Nanobody swaps against a ribosomal subunit interface protein

A glutamate on one helix of the target is met by several nanobody side chains at once and takes hydrogen bonds from a histidine and an asparagine. The target is a ribosomal subunit interface protein from Candidatus Curtissbacteria, and the binder is a 120-residue nanobody. All structures and binding effects described here are computed, and none is measured in a laboratory.

Target: MKVSITAIHLKEFPKAKEYAQSKIESLAKYHPHLEAVNVRLIGKKSHRGQEQDYYCELIIHIPKHRIEILDSERAINKAIDKAIERAKKTLVRYKEKGISKKHKAAIRAKTVRRI

Starting nanobody: QVQLQESGGGLVQAGGSLRLSCAASGSVSSIFAMGWYRQAPGKQRELVAHSTSSGYLNYADSVKGRFTISRDNAKNTVYLQMNSLKPEDTAVYYCNAFRFDSSGDVVDYWGQGTQVTVSS

Modelled complex:
């Protein structure tokens, strides 16, 4: 399994990267043929009168399929946790062989939250 | 509160070995990672190795294959086995633990530091 972790506007990237890396290692047990996970961690921008969330984008490669997940939370570690939990559920469903060729379109989740 | 106590530093010849230990006490259940940073004179403090609560091991490139971090969860203690030591490894080694607070900010805890000196 290949892992790539990048960041945009993230103050504590080394430790957030370490957190993400640790959580991604757990995904391998949910699918026997997990090929790659590409992670983008997106930090807050300051806006007058608005709060912005942290984002975790996962792009997960399994044979013949590409899973895309984008989740957000008030904290980067929580955004990572949320994205990882969605990834686990998606990988388990794919593994159970009830997954059709249209499954990737139905599972592609866009959970970008804006206040 | 988390307190960290290091031991095991000293003077060693190049090619030699040392083992550092760090025991954590206090509110240890929230700690995500424990390990070691080092700081040589005139340089910035740099990560050497961390062991995370999930068992992931993170090493600096400069120490991979030479240093091994391990953890005894029953004792809340981490160990750094340093083999094939080089003069470039000379630094003060600091035990570090960190967690994320509710806002996602990093909270660091530091030991007092232990000197490691590698002579040629």
């Amino acid at each position: 399994m290949k892992v790539s972790i990048t960041a945009i506007h993230l103050k504590e990237f080394p430790k957030a990267k370490e957190y993400a890396q640790s959580k991604i290692e757990s995904l391998a047990k949910y699918h026997p043929h997990l090929e790659a996970v590409n992670v983008r961690l997106i930090g807050k921008k300051s806006h007058r009168g608005q709060e912005q969330d942290y984002y975790c984008e996962l792009i997960i490669h399994i044979p013949k399929h590409r899973i895309e997940i984008l989740d957000s939370e008030r904290a980067i570690n929580k955004a990572i946790d949320k994205a990882i939990e969605r990834a686990k559920k998606t990988l388990v469903r794919y593994k159970e062989k009830g997954i059709s060729k249209k499954h990737k379109a139905a599972i592609r989740a866009k959970t970008v939250r804006r206040i | 509160q988390v307190q960290l106590q290091e031991s095991g530093g000293g003077l060693v010849q190049a090619g030699g070995s040392l083992r550092l230990s760090c025991a954590a006490s206090g509110s240890v259940s929230s700690i995500f990672a424990m390990g070691w940073y080092r700081q040589a004179p005139g340089k910035q403090r740099e990560l050497v190795a961390h062991s995370t609560s999930s068992g992931y091991l993170n090493y600096a490139d400069s120490v991979k294959g030479r240093f091994t971090i391990s953890r005894d969860n029953a004792k809340n203690t981490v160990y750094l086995q340093m083999n094939s030591l080089k003069p470039e490894d000379t630094a003060v080694y600091y035990c570090n633990a960190f967690r994320f607070d509710s806002s996602g900010d990093v909270v660091d805890y530091w030991g007092q530091g232990t000197q490691v000196t590698v002579s040629s």

Numbering runs sequentially along each chain and follows no antibody scheme. The glutamate is target Glu18, bonded to binder His50 and Asn58 in CDR2. From the same loop, Thr52 and Ser54 hydrogen-bond to target Ser22, and Tyr56 lies across target Gln21, Ser22 and Glu25. Binder Phe32 in CDR1 covers target Glu18, Tyr19 and Ser22. CDR3 surrounds target Lys15 with Phe98, Val106 and Asp108, and reaches target Tyr19 and Asn77 with Phe100. Every swap is made in the binder, and the starting design is the first running best.

1. N58L/S103Y/V106T sharply reduces predicted binding, and the variant has no reliable placement on the target. Leucine cannot make the hydrogen bond from binder Asn58 to target Glu18. Threonine adds a hydroxyl where binder Val106 rests against target Glu12 and Lys15, and tyrosine adds bulk where binder Ser103 only grazes target Arg74 and Ala75. The lost bond is a plausible cause, though it is not tested alone.

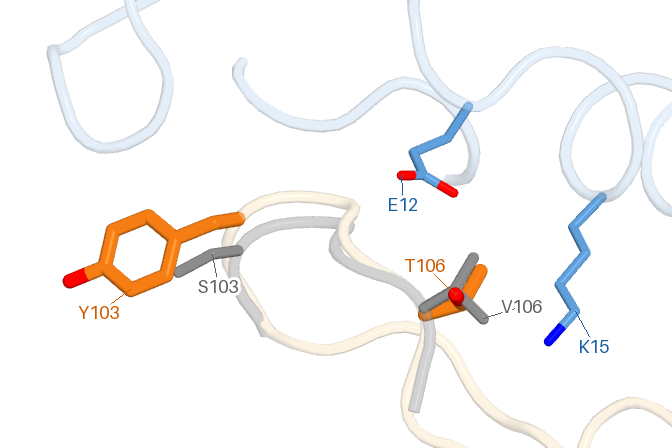
V106T and S103Y are shown with target Glu12 and Lys15, with old side chains gray, new ones orange and target residues blue. Only one of the repeated predictions is pictured each time, with dashes for its possible hydrogen bonds; the discussion ignores those that don't recur across predictions.

2. With Y56T/F100W/V106L, the modelled interface deteriorates severely and no dependable pose emerges. Threonine is probably too short to replace the ring of binder Tyr56 along the target helix. The other swaps enlarge CDR3 side chains already in contact: Phe100 against target Tyr19 and Asn77, and Val106 against target Glu12 and Lys15.

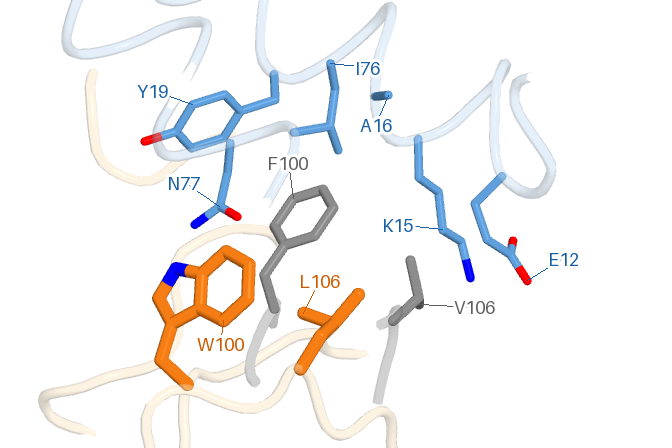
F100W and V106L are laid onto the earlier design's pose, with target Glu12, Lys15, Tyr19 and Asn77.

3. F32I/N96H/F100Y is predicted to bind far more weakly, with its position on the target uncertain. Isoleucine removes the CDR1 ring over target Glu18, Tyr19 and Ser22, and histidine enlarges a binder residue at the fringe of target Lys15. Tyrosine keeps the ring of binder Phe100 but adds a hydroxyl, which may be costly to bury without a partner.

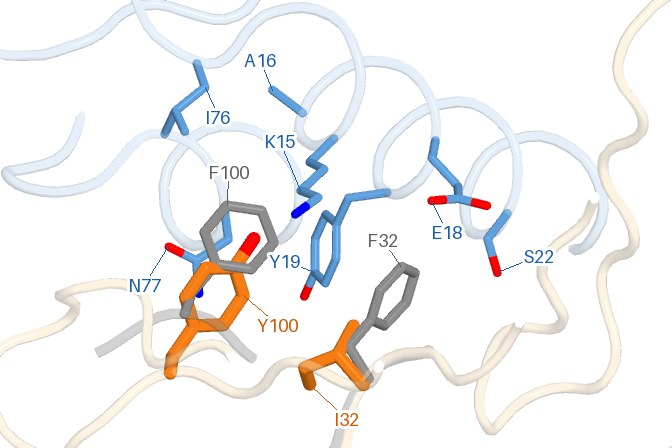
F100Y and F32I are laid onto the earlier design's pose, with target Glu18, Tyr19, Ser22 and Asn77.

4. For F32H/Y56N/D108E, predicted affinity falls steeply and the complex cannot be placed with confidence. Binder Phe32 and Tyr56 both give way to smaller, more polar side chains, which likely cover the target helix less well. Glutamate keeps the charge of binder Asp108, but its extra methylene could shift the salt bridge to target Lys15.

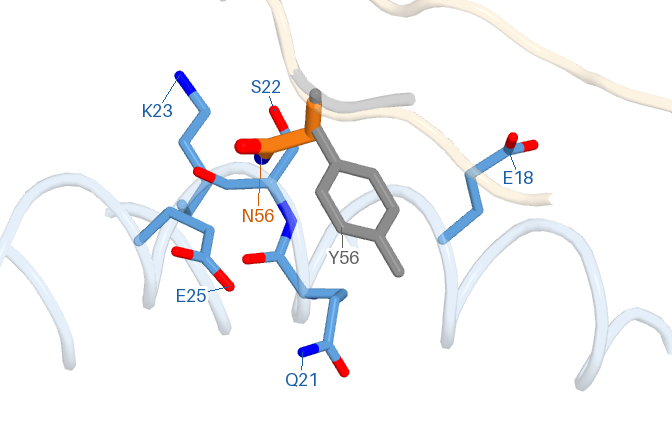
Y56N is laid onto the earlier design's pose, with target Gln21, Ser22 and Glu25.

5. A33R/Y56D/V106M is expected to hurt badly, and it yields no trustworthy pose. Arginine might pair with target Glu18, which binder Ala33 only brushes, but it needs much more room. Aspartate replaces the binder's Tyr56 ring with a negative charge near target Glu25, a likely repulsion. Methionine puts a longer, more flexible chain beside target Glu12 and Lys15.

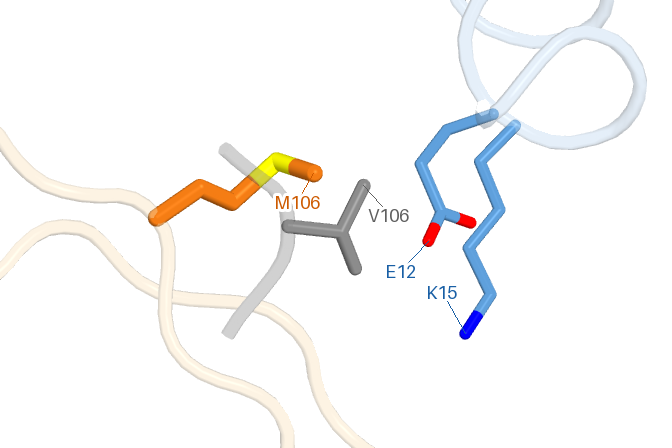
V106M is laid onto the earlier design's pose, with target Glu12 and Lys15.

6. F100M/G104L/D108N brings a large drop in predicted binding and leaves the arrangement unresolved. Methionine gives up the flat face that binder Phe100 presents to target Tyr19, and neutral asparagine cannot form a salt bridge with target Lys15. Binder Gly104 skims target Ala75, Ile76 and Asn77, where a leucine may not fit.

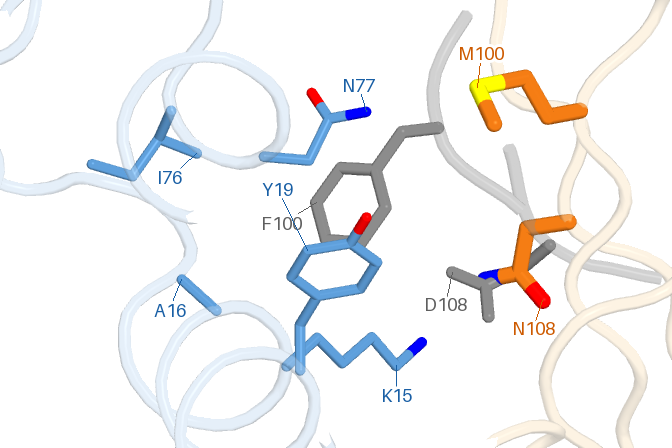
F100M and D108N are laid onto the earlier design's pose, with target Lys15, Tyr19 and Asn77.

7. Under F98I/G104F/D108Q, the modelled interface again deteriorates greatly, with no settled pose. Target Lys15 is deprived of both the ring of binder Phe98 and the charge of binder Asp108. Lysine suits that pairing because its hydrocarbon stem can lie against a ring while its tip meets a carboxylate. Phenylalanine in place of binder Gly104 may also crowd the target around Ile76.

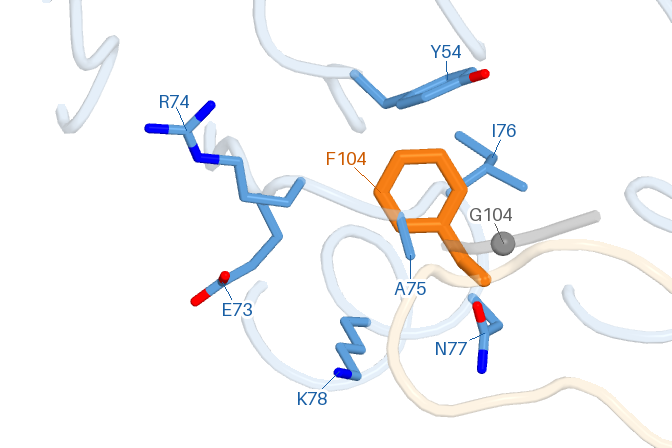
G104F is laid onto the earlier design's pose, with target Ala75, Ile76, Asn77 and Lys78.

8. Predicted affinity decreases sharply for T52A/N58F/V106N, which has no reliable docking position. Alanine lacks the hydroxyl that links binder Thr52 to target Ser22, and phenylalanine cannot reproduce the bond from binder Asn58 to target Glu18. Asparagine makes the contact with target Glu12 and Lys15 more polar. Both replacements of Asn58 so far remove its hydrogen bond, which suggests, without proving, that the bond matters.

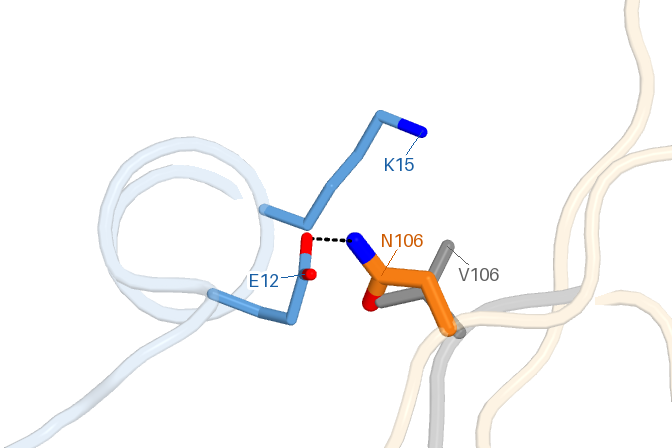
V106N is shown with target Glu12 and Lys15.

9. T52Y/S54L/Y56Q is predicted to bind much more weakly, and its pose is undetermined. All three swaps fall in CDR2 around target Ser22. The small hydroxyl-bearing Thr52 and Ser54 become bulky residues, while Tyr56 loses its ring. The loop probably cannot lie as close to the target helix in this form.

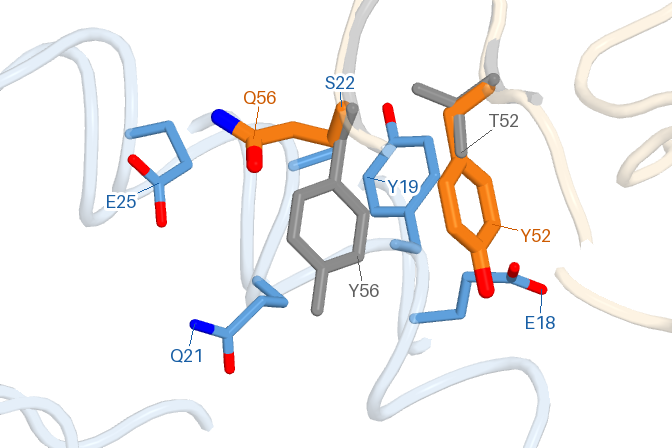
Y56Q and T52Y are laid onto the earlier design's pose, with target Glu18, Gln21, Ser22 and Glu25.

10. A33L/T52Q/S102G greatly reduces predicted binding, leaving no credible placement. Binder Ala33 and Thr52 both face target Glu18, so enlarging them together may overfill the space around it. Glycine removes the side chain of binder Ser102, which only lightly meets target Ala75 and Lys78, and could loosen CDR3.

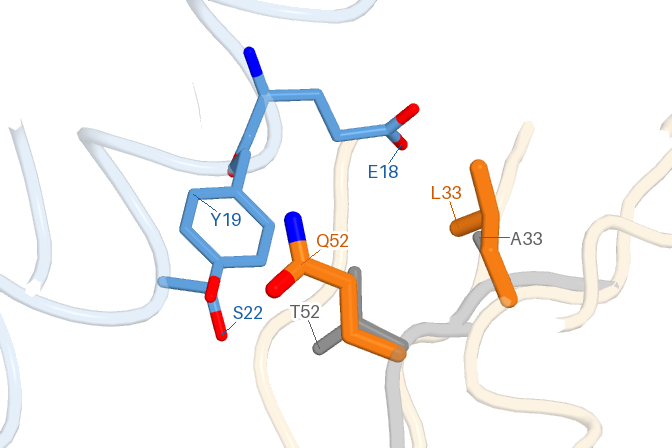
T52Q and A33L are laid onto the earlier design's pose, with target Glu18, Tyr19 and Ser22.

11. F32N/Y56K/S102A is expected to hurt severely, and the model finds no firm pose. Lysine at binder position 56 could in principle pair with target Glu25, but any such gain fails to rescue the variant. Losing the nonpolar surfaces of binder Phe32 and Tyr56 together seems a likelier cause than trimming the peripheral Ser102.

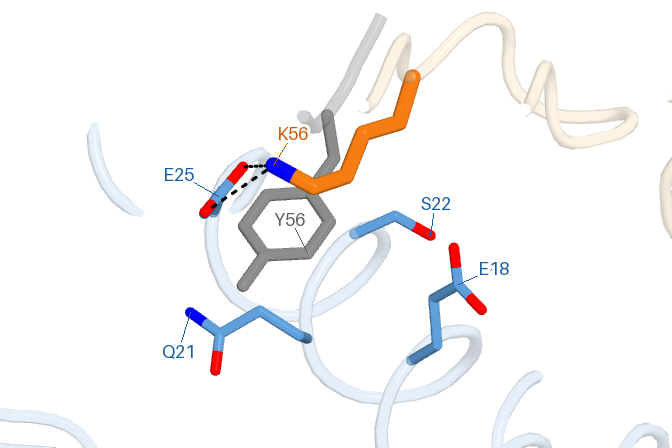
Y56K is shown with target Glu18, Gln21, Ser22 and Glu25.

12. With F32H/N96R/S103Y, predicted affinity decreases markedly and the binding geometry is unclear. Histidine puts a polar ring where binder Phe32 meets target Tyr19. Arginine at binder position 96 brings positive charge near target Lys15, and tyrosine again adds bulk near target Arg74 and Ala75. The cost cannot be divided among the three.

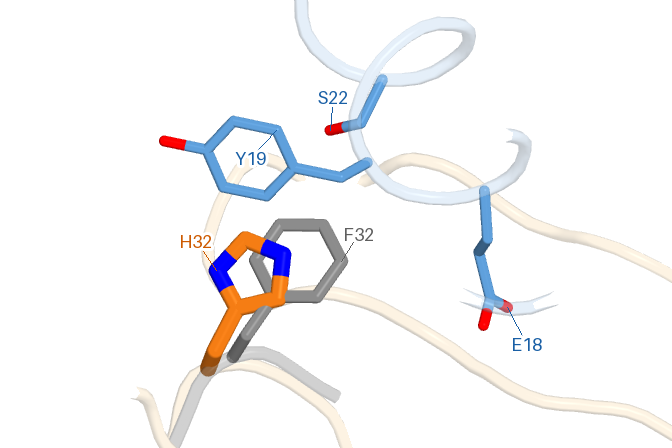
F32H is laid onto the earlier design's pose, with target Glu18, Tyr19 and Ser22.

13. F32I/T52A/S54T improves predicted binding and becomes the running best. Binder Ile32 keeps the contact with target Tyr19 but not those with Glu18 and Ser22. Binder Ala52 only grazes target Ser22, and Thr54 rests against it, so the hydrogen bonds from both positions are gone. These reduced contacts do not explain the gain, though compact side chains may let the loops settle better. F32I and T52A also appear in variants 3 and 8, so their effects there depend on, or are outweighed by, the accompanying swaps.

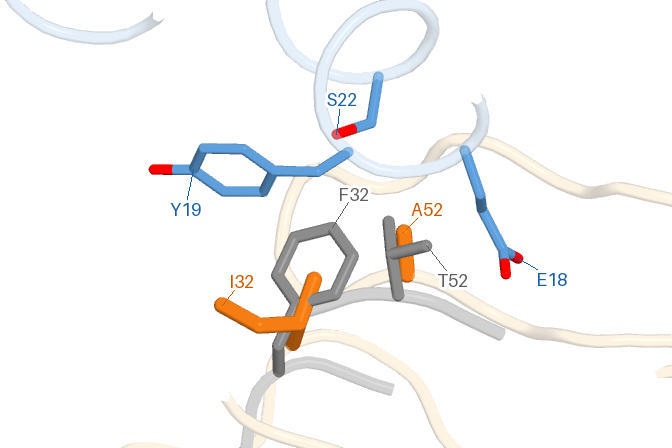
F32I and T52A are shown with target Glu18, Tyr19 and Ser22.

14. Y56F/D105G/V106E is predicted to bind more weakly than the new running best, though it keeps a defined pose. Binder Phe56 meets target Gln21, Ser22 and Glu25 just as tyrosine does, suggesting that the ring supplies those contacts. Binder Glu106 leaves target Glu12, lies against Phe13, Pro14 and Lys15, and hydrogen-bonds to the target backbone at Lys15 and Ala16. Binder Gly105 brushes target Phe13, which aspartate did not steadily reach, and the backbone of binder Ser102 gains a bond to target Lys78. The added contacts leave the decline unexplained; partly burying a charge or loosening CDR3 may offset them. The swaps are dropped.

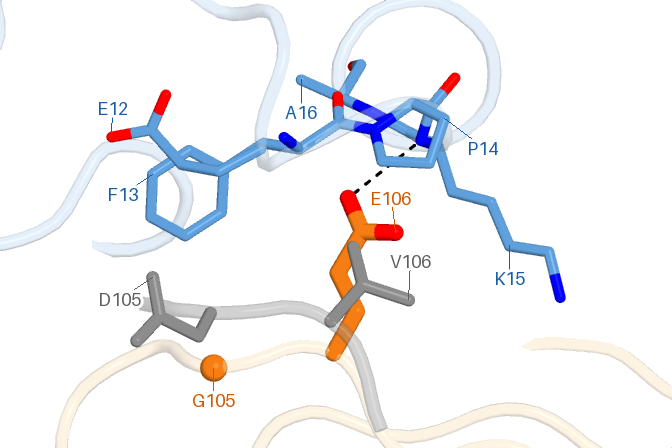
V106E and D105G are shown with target Glu12, Phe13, Pro14, Lys15 and Ala16.

15. Predicted affinity increases with R99E/S102I/S103R, and all three swaps join the running best. Binder position 99 has no lasting target contact as either arginine or glutamate. Binder Ile102 skims target Ala75 and Lys78 as serine did, while Arg103 adds a light touch on target Tyr54 to those on Arg74 and Ala75. So small a change in contacts says little about the cause. An effect on the shape or charge distribution of CDR3 is possible.

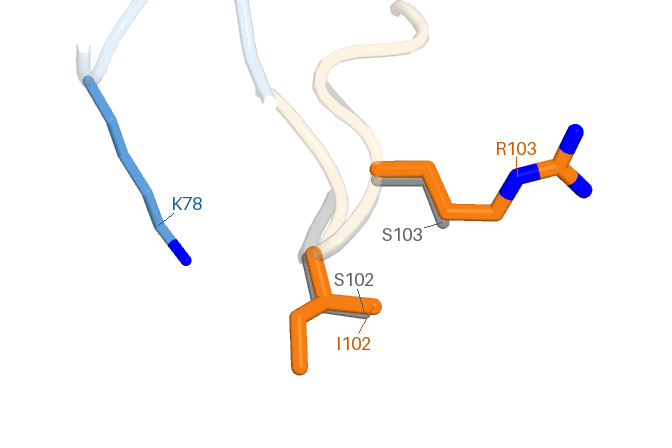
S103R and S102I are shown with target Lys78.

16. Y56H/G104S/V106A makes the modelled interface deteriorate sharply, and no reliable pose remains. Histidine offers target Gln21, Ser22 and Glu25 a smaller, more polar ring than binder Tyr56. Alanine shortens the binder's reach toward target Glu12 and Lys15. Even serine may disturb binder position 104, since glycine permits backbone angles that other residues resist.

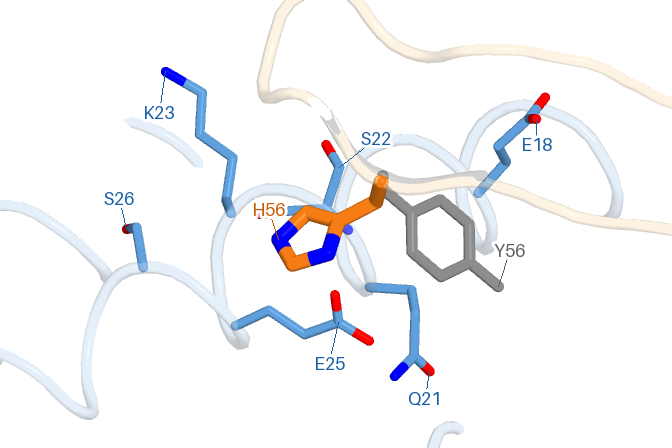
Y56H is laid onto the earlier design's pose, with target Gln21, Ser22 and Glu25.

17. F98L/I102V/G104P is predicted to bind far more weakly and cannot be positioned with confidence. Leucine keeps binder position 98 nonpolar but removes the ring beside target Lys15. Valine trims a side chain that only grazes target Ala75 and Lys78, and proline constrains the binder backbone next to target Ile76. As in variant 7, Phe98 and Gly104 change together, so their roles cannot be separated.

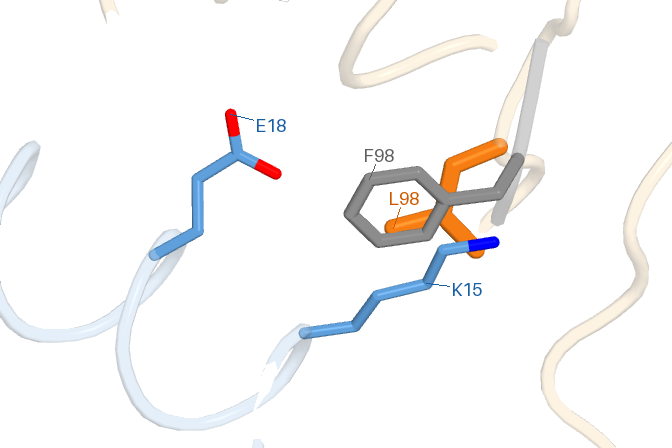
F98L is laid onto the earlier design's pose, with target Lys15 and Glu18.

18. I32F/T54S/R103S, which restores three starting residues, reduces predicted binding. Binder Phe32 regains target Glu18 alongside Tyr19, and Phe98 now meets Glu18 too. Binder Ser54 only brushes target Ser22, without recovering its original hydrogen bond, and Ser103 makes the same faint contacts as arginine. The looser fit at Ser22 may contribute, but the result supports Ile32, Thr54 and Arg103 only as a group.

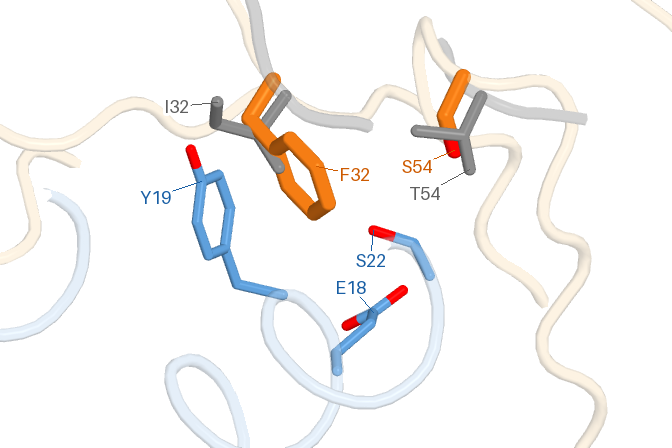
I32F and T54S are shown with target Glu18, Tyr19 and Ser22.

The overall best is variant 15, which carries F32I/T52A/S54T/R99E/S102I/S103R. It is predicted to bind much more tightly than the starting design, with moderate confidence in the modelled interface.

Final nanobody: QVQLQESGGGLVQAGGSLRLSCAASGSVSSIIAMGWYRQAPGKQRELVAHSASTGYLNYADSVKGRFTISRDNAKNTVYLQMNSLKPEDTAVYYCNAFEFDIRGDVVDYWGQGTQVTVSS

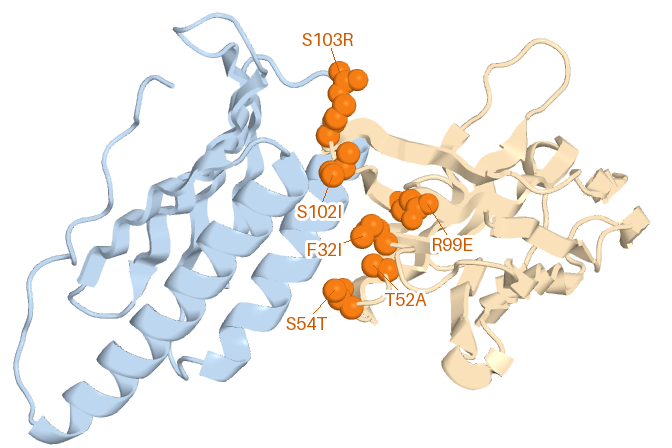
The whole final complex is shown with the target pale blue, the binder pale orange and the side chains that differ from the start as orange spheres.

The predictions favor a binder that follows the target helix from Lys15 to Glu25, although no swap is tested alone and each preference is an inference. Target Glu18 is served by hydrogen-bonding side chains, binder His50 and Asn58, of which His50 is never varied. Target Lys15 suits the aromatic Phe98, the short acidic Asp108 and the compact nonpolar Val106. Target Tyr19 takes nonpolar cover from binder Ile32 and Phe100, and Phe100 also reaches Asn77. Target Gln21, Ser22 and Glu25 call for a six-membered aromatic ring at binder position 56, with tyrosine the best supported. Beside target Ser22, the small Ala52 and Thr54 suffice without hydrogen bonds. At the edge of the site, the predictions favor keeping binder Gly104 and taking Glu99, Ile102 and Arg103 together.

The variants that fare worst in the predictions put bulk at binder positions 33, 52, 54 or 104, put polar residues at 32, replace the six-membered ring at 56, or alter Asn58, Asn96, Phe98, Phe100 or Asp108. Even conservative swaps at these positions deserve caution, and added contacts alone are no assurance of tighter predicted binding.